# Reading the interface between a minibinder and a GFA family protein

The target is a GFA family protein from Hyphomicrobium: MIVTHDISGHCLCGAITYKAKAPTHDVSVCHCSMCRRWTGGPLMYIDVEGAPTFTGHDDIGVYRSSPTGERGFCKRCGSILFWKVAGEERYTFTAGSLDAPTGLTLAKEIFIEDKPTFYDFANPTQKLYGADAMAVYTGTGDEPK

The starting design is a minibinder of 90 residues: NMLIEMYEAIFEAIRQVYAVLLAKHRKLYRRLEELRERGSPEDAAEIAALERELKELLKIMMGYVHMFILVNVALAKEKRRDARRRAGLQ

Co-folded model of the target and the binder:
Amino acid sequence: MIVTHDISGHCLCGAITYKAKAPTHDVSVCHCSMCRRWTGGPLMYIDVEGAPTFTGHDDIGVYRSSPTGERGFCKRCGSILFWKVAGEERYTFTAGSLDAPTGLTLAKEIFIEDKPTFYDFANPTQKLYGADAMAVYTGTGDEPK
Amino acid sequence: NMLIEMYEAIFEAIRQVYAVLLAKHRKLYRRLEELRERGSPEDAAEIAALERELKELLKIMMGYVHMFILVNVALAKEKRRDARRRAGLQ
């Protein structure tokens, strides 16, 4: 059983809005080169459960960046909004697109080996190599703690 | 259901390979960090070799992650189909 919380957000111009349910108030950071090239900095994101609802569907642009990943943005203003698994209702949303960014904790940094040296976050975070972060997709979550 | 069992077996086989690759990745990266912390010029060739090996290993591991995602999608789809059959909703 997963306890979730309602979240909402919008693009810079307001043409696209979304509502979704998040299992935590944790913000994660991805330092990989694809995310940095896509966003202009590391990607800060929040995981969601289930299918989000959107307004402004005609303005949603989608780029298929890998065999299994799609990246969503606003075609009008360029705002970067989400990553999703191709063919599934499994999304992450950019933390910067949230309507109410209060109550969030910067908790985890992934692909730490790809982080450029010119910045560091002061927050205490769990730091993971990409290979360790990707282990979540392998179902190894059944391993002993 | 034979299809569900097949997908679960494929998933487990891939998981076993990924676990071996992950252990290797962790070992190589620890060595790389040790050499970088020392900062000795005579380690430059080993550092470059480790960097190349880690890059190639991550490509292989990413391929496995893509396969996990695709198998999981197929498994979820077949489980929904099976649930409909058991409820008589076909």
């Amino acid at each position: 059983m997963i306890v979730t919380h309602d979240i909402s957000g919008h693009c810079l111009c307001g043409a696209i809005t979304y509502k979704a349910k998040a299992p935590t108030h944790d913000v994660s950071v991805c330092h990989c080169s694809m995310c940095r090239r896509w966003t202009g900095g590391p990607l800060m994101y929040i995981d969601v459960e289930g299918a989000p609802t959107f307004t402004g569907h005609d303005d949603i642009g989608v780029y298929r960046s890998s065999p299994t990943g799609e990246r969503g943005f606003c075609k009008r203003c360029g705002s970067i909004l989400f990553w999703k698994v191709a063919g599934e209702e499994r999304y992450t949303f950019t933390a910067g697109s949230l309507d109410a960014p209060t109550g969030l904790t910067l908790a985890k940094e992934i692909f730490i080996e790809d982080k450029p040296t010119f910045y560091d976050f002061a927050n205490p975070t769990q730091k993971l190599y990409g290979a360790d972060a990707m282990a979540v997709y392998t179902g190894t979550g059944d391993e002993p703690k | 259901n034979m299809l569900i069992e097949m997908y679960e077996a494929i998933f487990e086989a891939i998981r076993q390979v990924y676990a071996v690759l992950l252990a290797k990745h962790r070992k190589l990266y620890r060595r790389l960090e040790e050499l970088r912390e020392r900062g000795s010029p005579e380690d430059a060739a080993e550092i470059a070799a480790l960097e190349r090996e880690l890059k190639e290993l991550l490509k292989i591991m990413m391929g496995y992650v893509h396969m996990f995602i695709l198998v999981n999608v197929a498994l979820a789809k077949e489980k929904r189909r099976d649930a409909r059959r058991r409820a008589g909703l076909q």

The site centers on a target helix that presents A131, D132, M134, A135, Y137 and T138, flanked by the loop residues Y129 and T140. The binder's first helix follows this stretch. Its second helix shares the same target helix and extends to loops carrying target P67, T68 and E88.

All structures and outcomes here come from computational prediction, and real binding may differ. Each mutant carries one substitution and is compared with the parent sequence, meaning the best design up to that point.

## The second helix and the target loops

H66I gives a poorer predicted binder. In the parent sequence, binder H66 rests against target P67 and hydrogen bonds to target T68. Isoleucine has no polar group to offer these loop residues, which may be the problem, but the mutant cannot be placed reliably on the target, so its contacts are unknown.

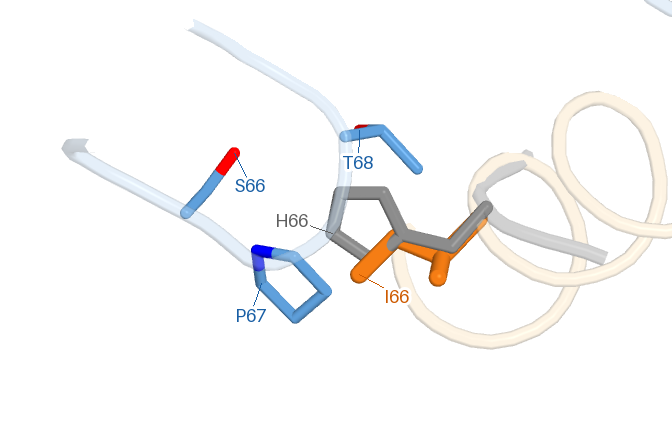
H66I beside target S66, P67 and T68, with the old side chain in gray, the new one in orange and target residues in blue. Only one of the repeated predictions is pictured each time, with dashes for its possible hydrogen bonds; the text counts only contacts that most of the models share.

A76K ranks better and becomes part of the parent sequence. The alanine, on the second helix, has no consistent contact with the target, whereas lysine reaches target E88 and forms a salt bridge. A long, positively charged side chain seems to put an idle position to use.

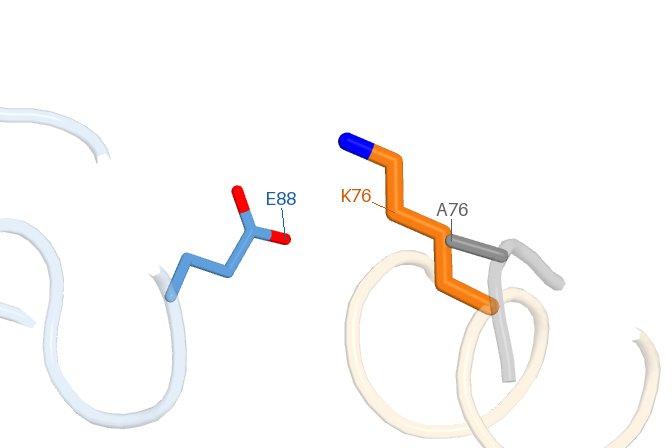
A76K shown with target E88.

## The first helix along the target helix

Y18Q ranks worse. Binder Y18 lies against target A135 and T138 and hydrogen bonds to the backbone of target A131. Glutamine touches target T138 and T140 and lacks that bond, and the distant salt bridge from binder K76 also disappears. A slim, polar side chain probably covers this surface less well than a ring.

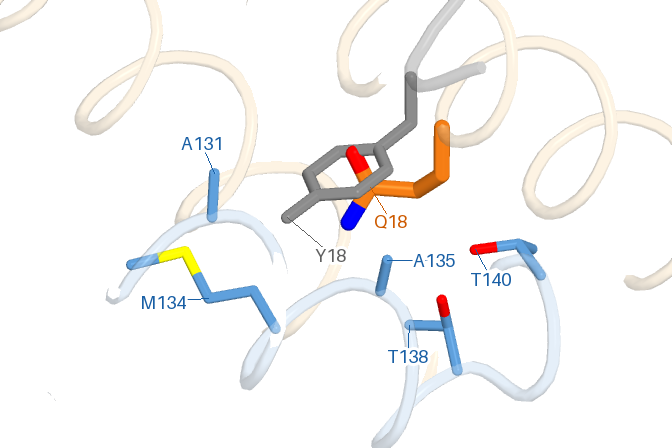
Y18Q among target A131, M134, A135, T138 and T140.

H25N makes a far better predicted binder and is carried forward alongside A76K. Histidine touches target Y129 and A131, while the smaller asparagine keeps only A131. A compact side chain may fit more comfortably here, although the contacts alone do not explain so large a gain.

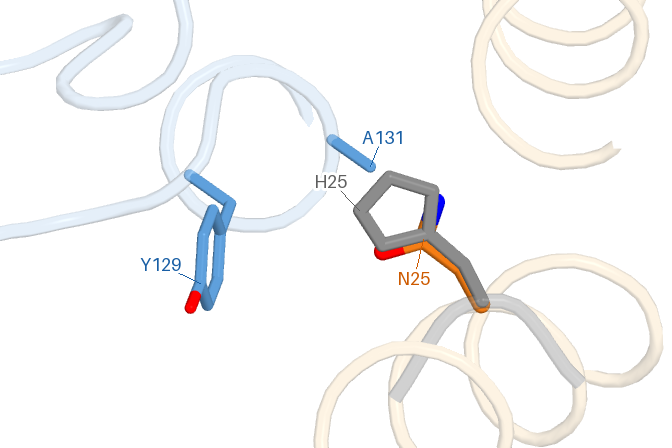
H25N next to target Y129 and A131.

With Y29R, the design ranks worse. Arginine preserves the tyrosine's contact with target Y129 and adds a salt bridge to target D132, while binder L22 loses touch with that aspartate. The added charge pair apparently does not make up for removing an aromatic partner of target Y129.

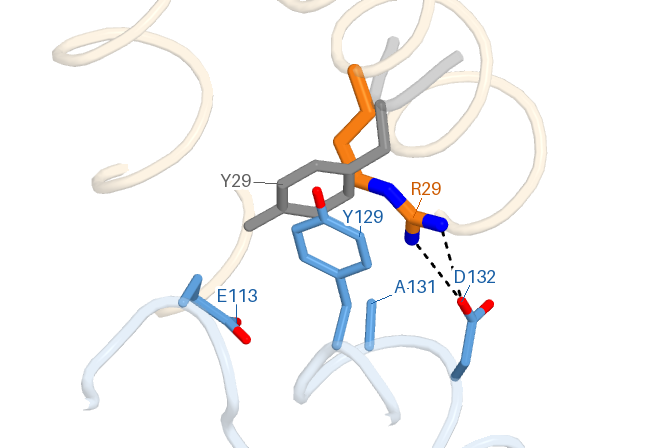
Y29R with target E113, Y129, A131 and D132.

## Beside target T68

L70V leaves the ranking about the same, so leucine stays. Binder L70 leans on target T68, and the shorter valine makes no lasting contact. Nearby, binder H66 loses its hydrogen bond to target T68 and binder N72 gains one to target E88, among other shifts that may offset one another.

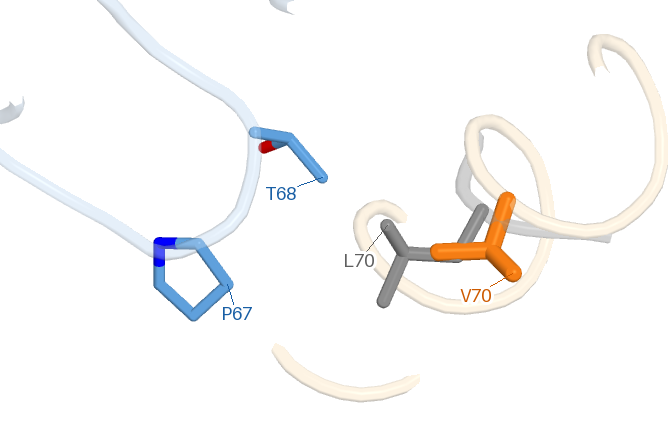
L70V near target P67 and T68.

## The first helix, from target Y129 to T140

R26W is a far poorer predicted binder. The parent's R26 forms a salt bridge with target D132, which a bulky, neutral tryptophan cannot reproduce. Losing that pairing is a plausible cause, though the modelled arrangement of this mutant is too uncertain to separate charge from size.

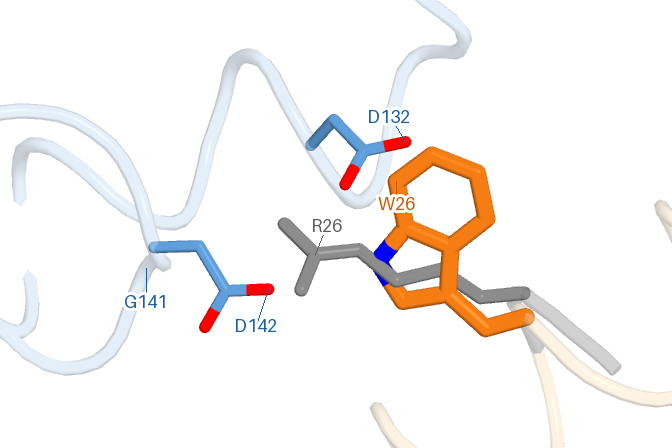
R26W, laid onto the parent's pose, with target D132, G141 and D142.

L22V ranks far worse. Binder L22 sits against target A131 and D132, but valine only grazes them, and binder L58 also loses its contact with target A131. Both side chains are hydrophobic, so the likely issue is reach, perhaps compounded by valine's lower preference for helices.

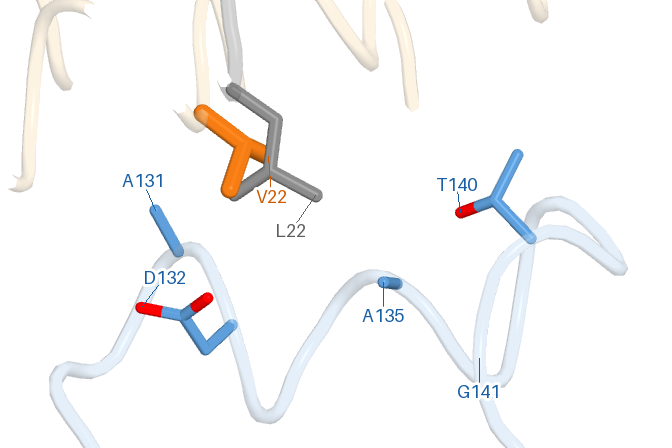
L22V facing target A131, D132, A135, T140 and G141.

R15K makes no appreciable difference and is not kept. Lysine meets target T140 just as arginine does, suggesting that either long, positive side chain serves at this edge of the site.

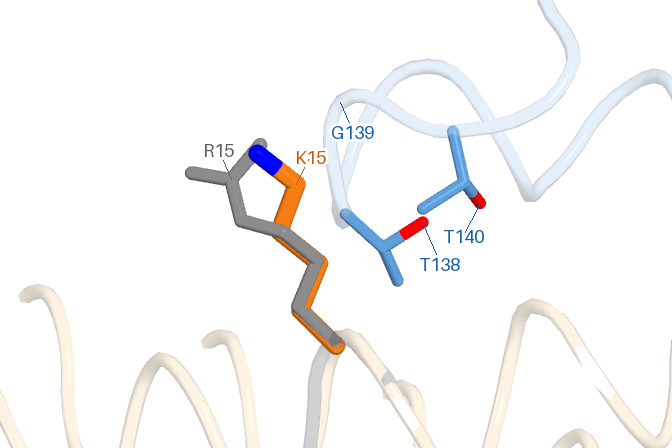
R15K alongside target T138, G139 and T140.

Y18F ranks about level with the parent sequence, which retains its tyrosine. Without a hydroxyl, phenylalanine cannot bond to the backbone of target A131, but its ring contacts target M134, A135 and T140. Taken with the poorer result for glutamine, this suggests that the aromatic ring matters more than the hydrogen bond.

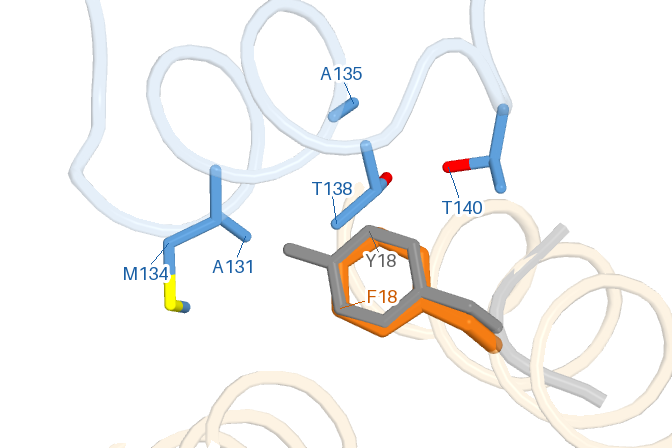
Y18F among target A131, M134, A135, T138 and T140.

A19Q is a comparable predicted binder and is not adopted. Alanine only brushes target T140, and glutamine makes similarly faint contact with target T138. Binder F11 picks up target G139, while binder R15 and N25 lose contacts. Position 19 appears to contribute little with either residue.

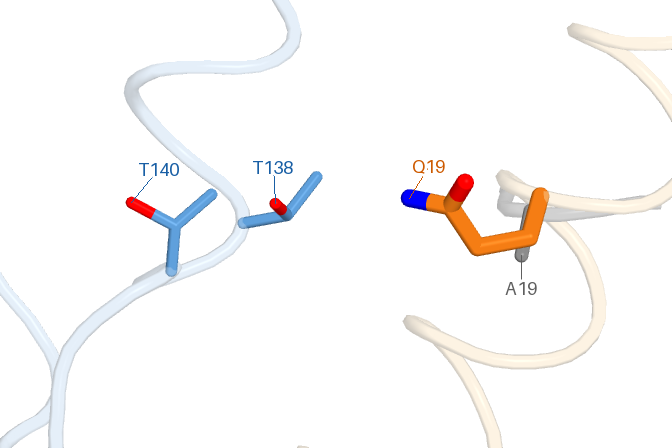
A19Q close to target T138 and T140.

Y29L yields a far poorer predicted binder. Leucine still touches target Y129, so the contacts do not account for the drop. Since arginine also ranks below tyrosine here, a reasonable inference is that target Y129 favors something tyrosine supplies, such as a broad, flat ring.

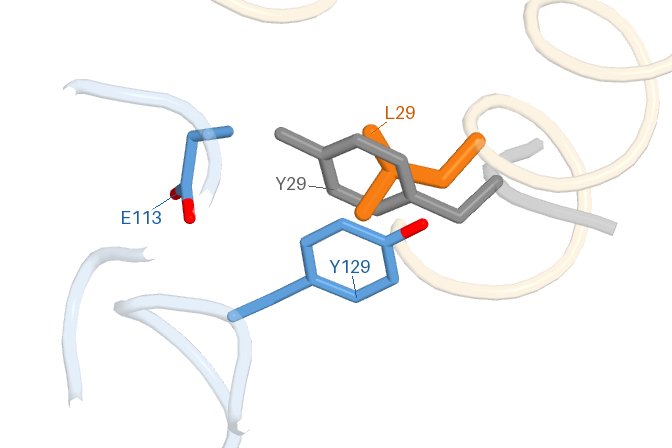
Y29L with target E113 and Y129.

## The second helix, across target P67, M134 and Y137

H66E ranks about the same, and the parent sequence is unchanged. Glutamate stays against target P67 and T68 but lacks the histidine's hydrogen bond to that threonine. The bond therefore looks dispensable, and its loss alone is unlikely to explain the isoleucine result.

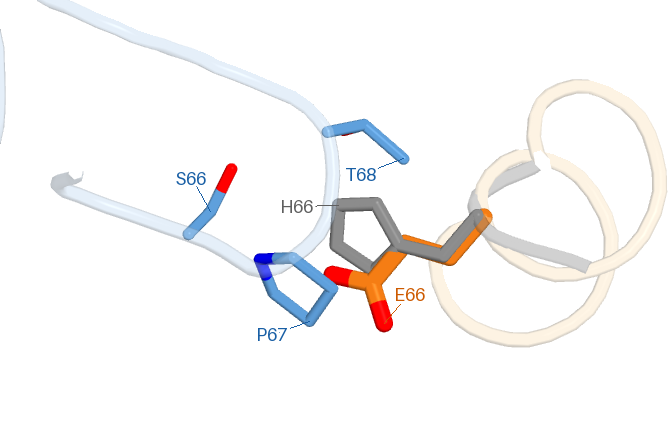
H66E beside target S66, P67 and T68.

H66N is likewise neutral in the ranking and is set aside. Asparagine contacts target P67 and T68 without the histidine's hydrogen bond, while binder N72 gains a bond to target E88. A smaller, uncharged polar residue seems to suit this loop too.

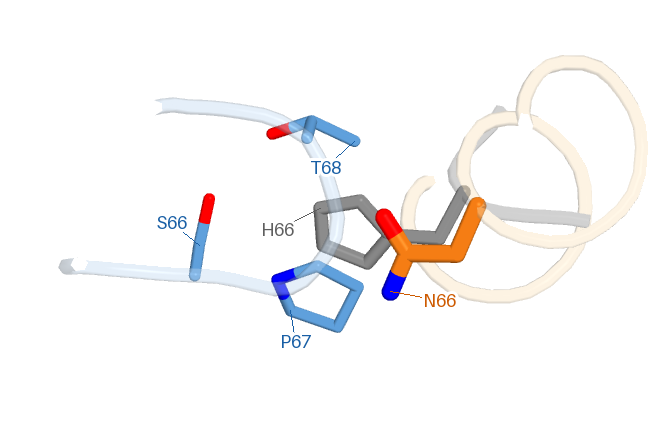
H66N at the target segment containing S66, P67 and T68.

With M62K, the ranking holds roughly steady, so methionine remains. Lysine keeps the methionine's contact with target M134 and also reaches target F111, probably using its long carbon chain as a nonpolar surface. Elsewhere, binder N72 bonds to target E88 and binder R15 leaves target T140.

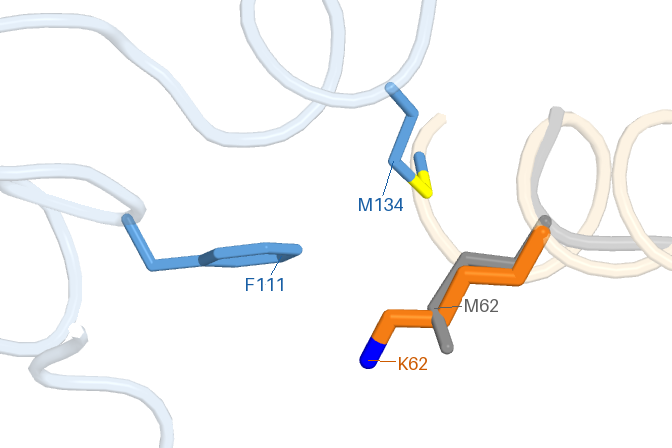
M62K with target F111 and M134.

H66D comes out about even with the parent sequence and is not carried forward. Aspartate reproduces the histidine's contacts with target P67 and T68, including the hydrogen bond, and binder Y29 gains contact with target E113. Across the substitutions at this position, polarity appears to count for more than a particular charge or length.

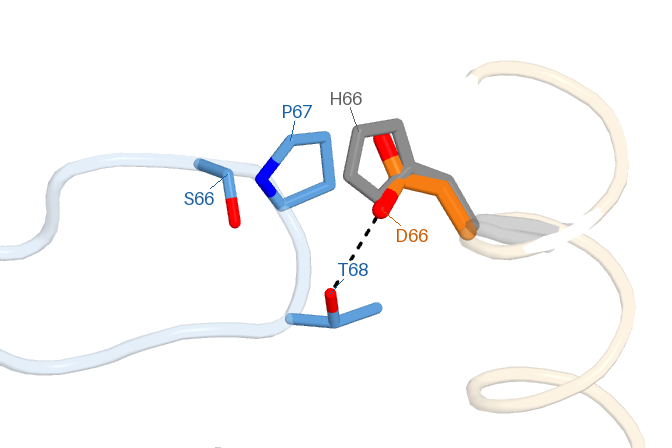
H66D next to target S66, P67 and T68.

F68A is a better predicted binder and is kept. Binder F68 lies against target Y137 and T138. Alanine retains only the threonine contact, and binder F11, on the first helix, now meets target T138 as well. Removing the large ring may let the binder's helices settle more comfortably around this end of the target helix.

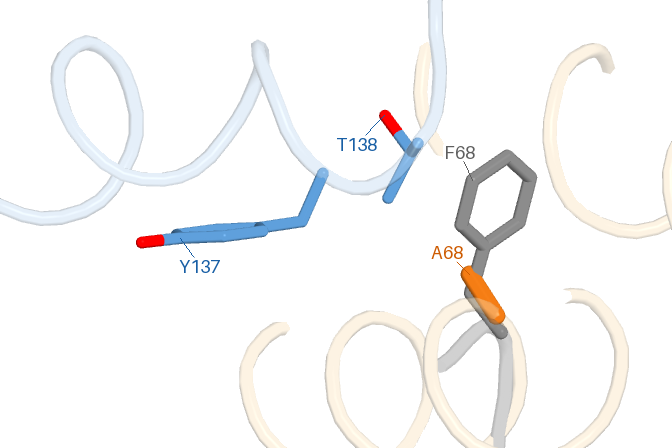
F68A facing target Y137 and T138.

## The whole interface

The best design of the series combines H25N, F68A and A76K. It ranks far better than the starting design, and its interface is predicted with confidence.

Its sequence is: NMLIEMYEAIFEAIRQVYAVLLAKNRKLYRRLEELRERGSPEDAAEIAALERELKELLKIMMGYVHMAILVNVALKKEKRRDARRRAGLQ

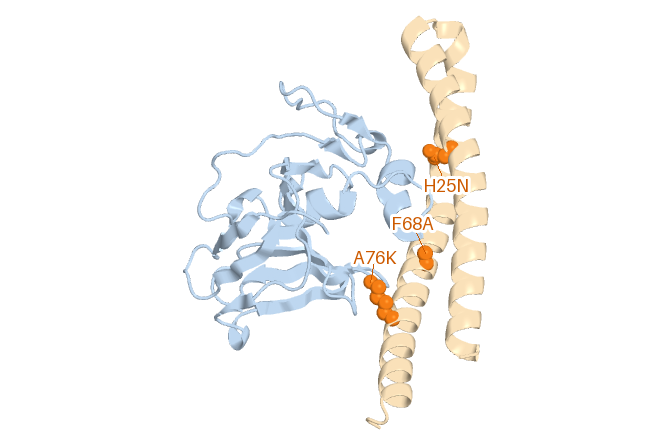
The final complex, with the target in pale blue, the binder in pale orange and the side chains changed by H25N, F68A and A76K as orange spheres.

The predictions favor a binder whose first helix closely matches the target from Y129 to T140. That means an aromatic ring at binder position 18, leucine at 22 to reach target A131 and D132, arginine at 26 to pair with target D132, and tyrosine at 29 against target Y129. At binder position 25, compact asparagine is strongly preferred to histidine.

On the second helix, the predictions favor lysine at 76 opposite target E88, alanine over phenylalanine at 68, and a polar side chain at 66. Binder L58, M61, V65 and I69 supply nonpolar contact, though no mutant tests them. Binder positions 15, 19, 62 and 70 each tolerate the one alternative tried.

The substitutions to avoid, going by these predictions, are those that shorten binder L22 to valine, trade R26 for tryptophan, remove the ring at 18 or 29, or put a hydrophobic isoleucine at 66.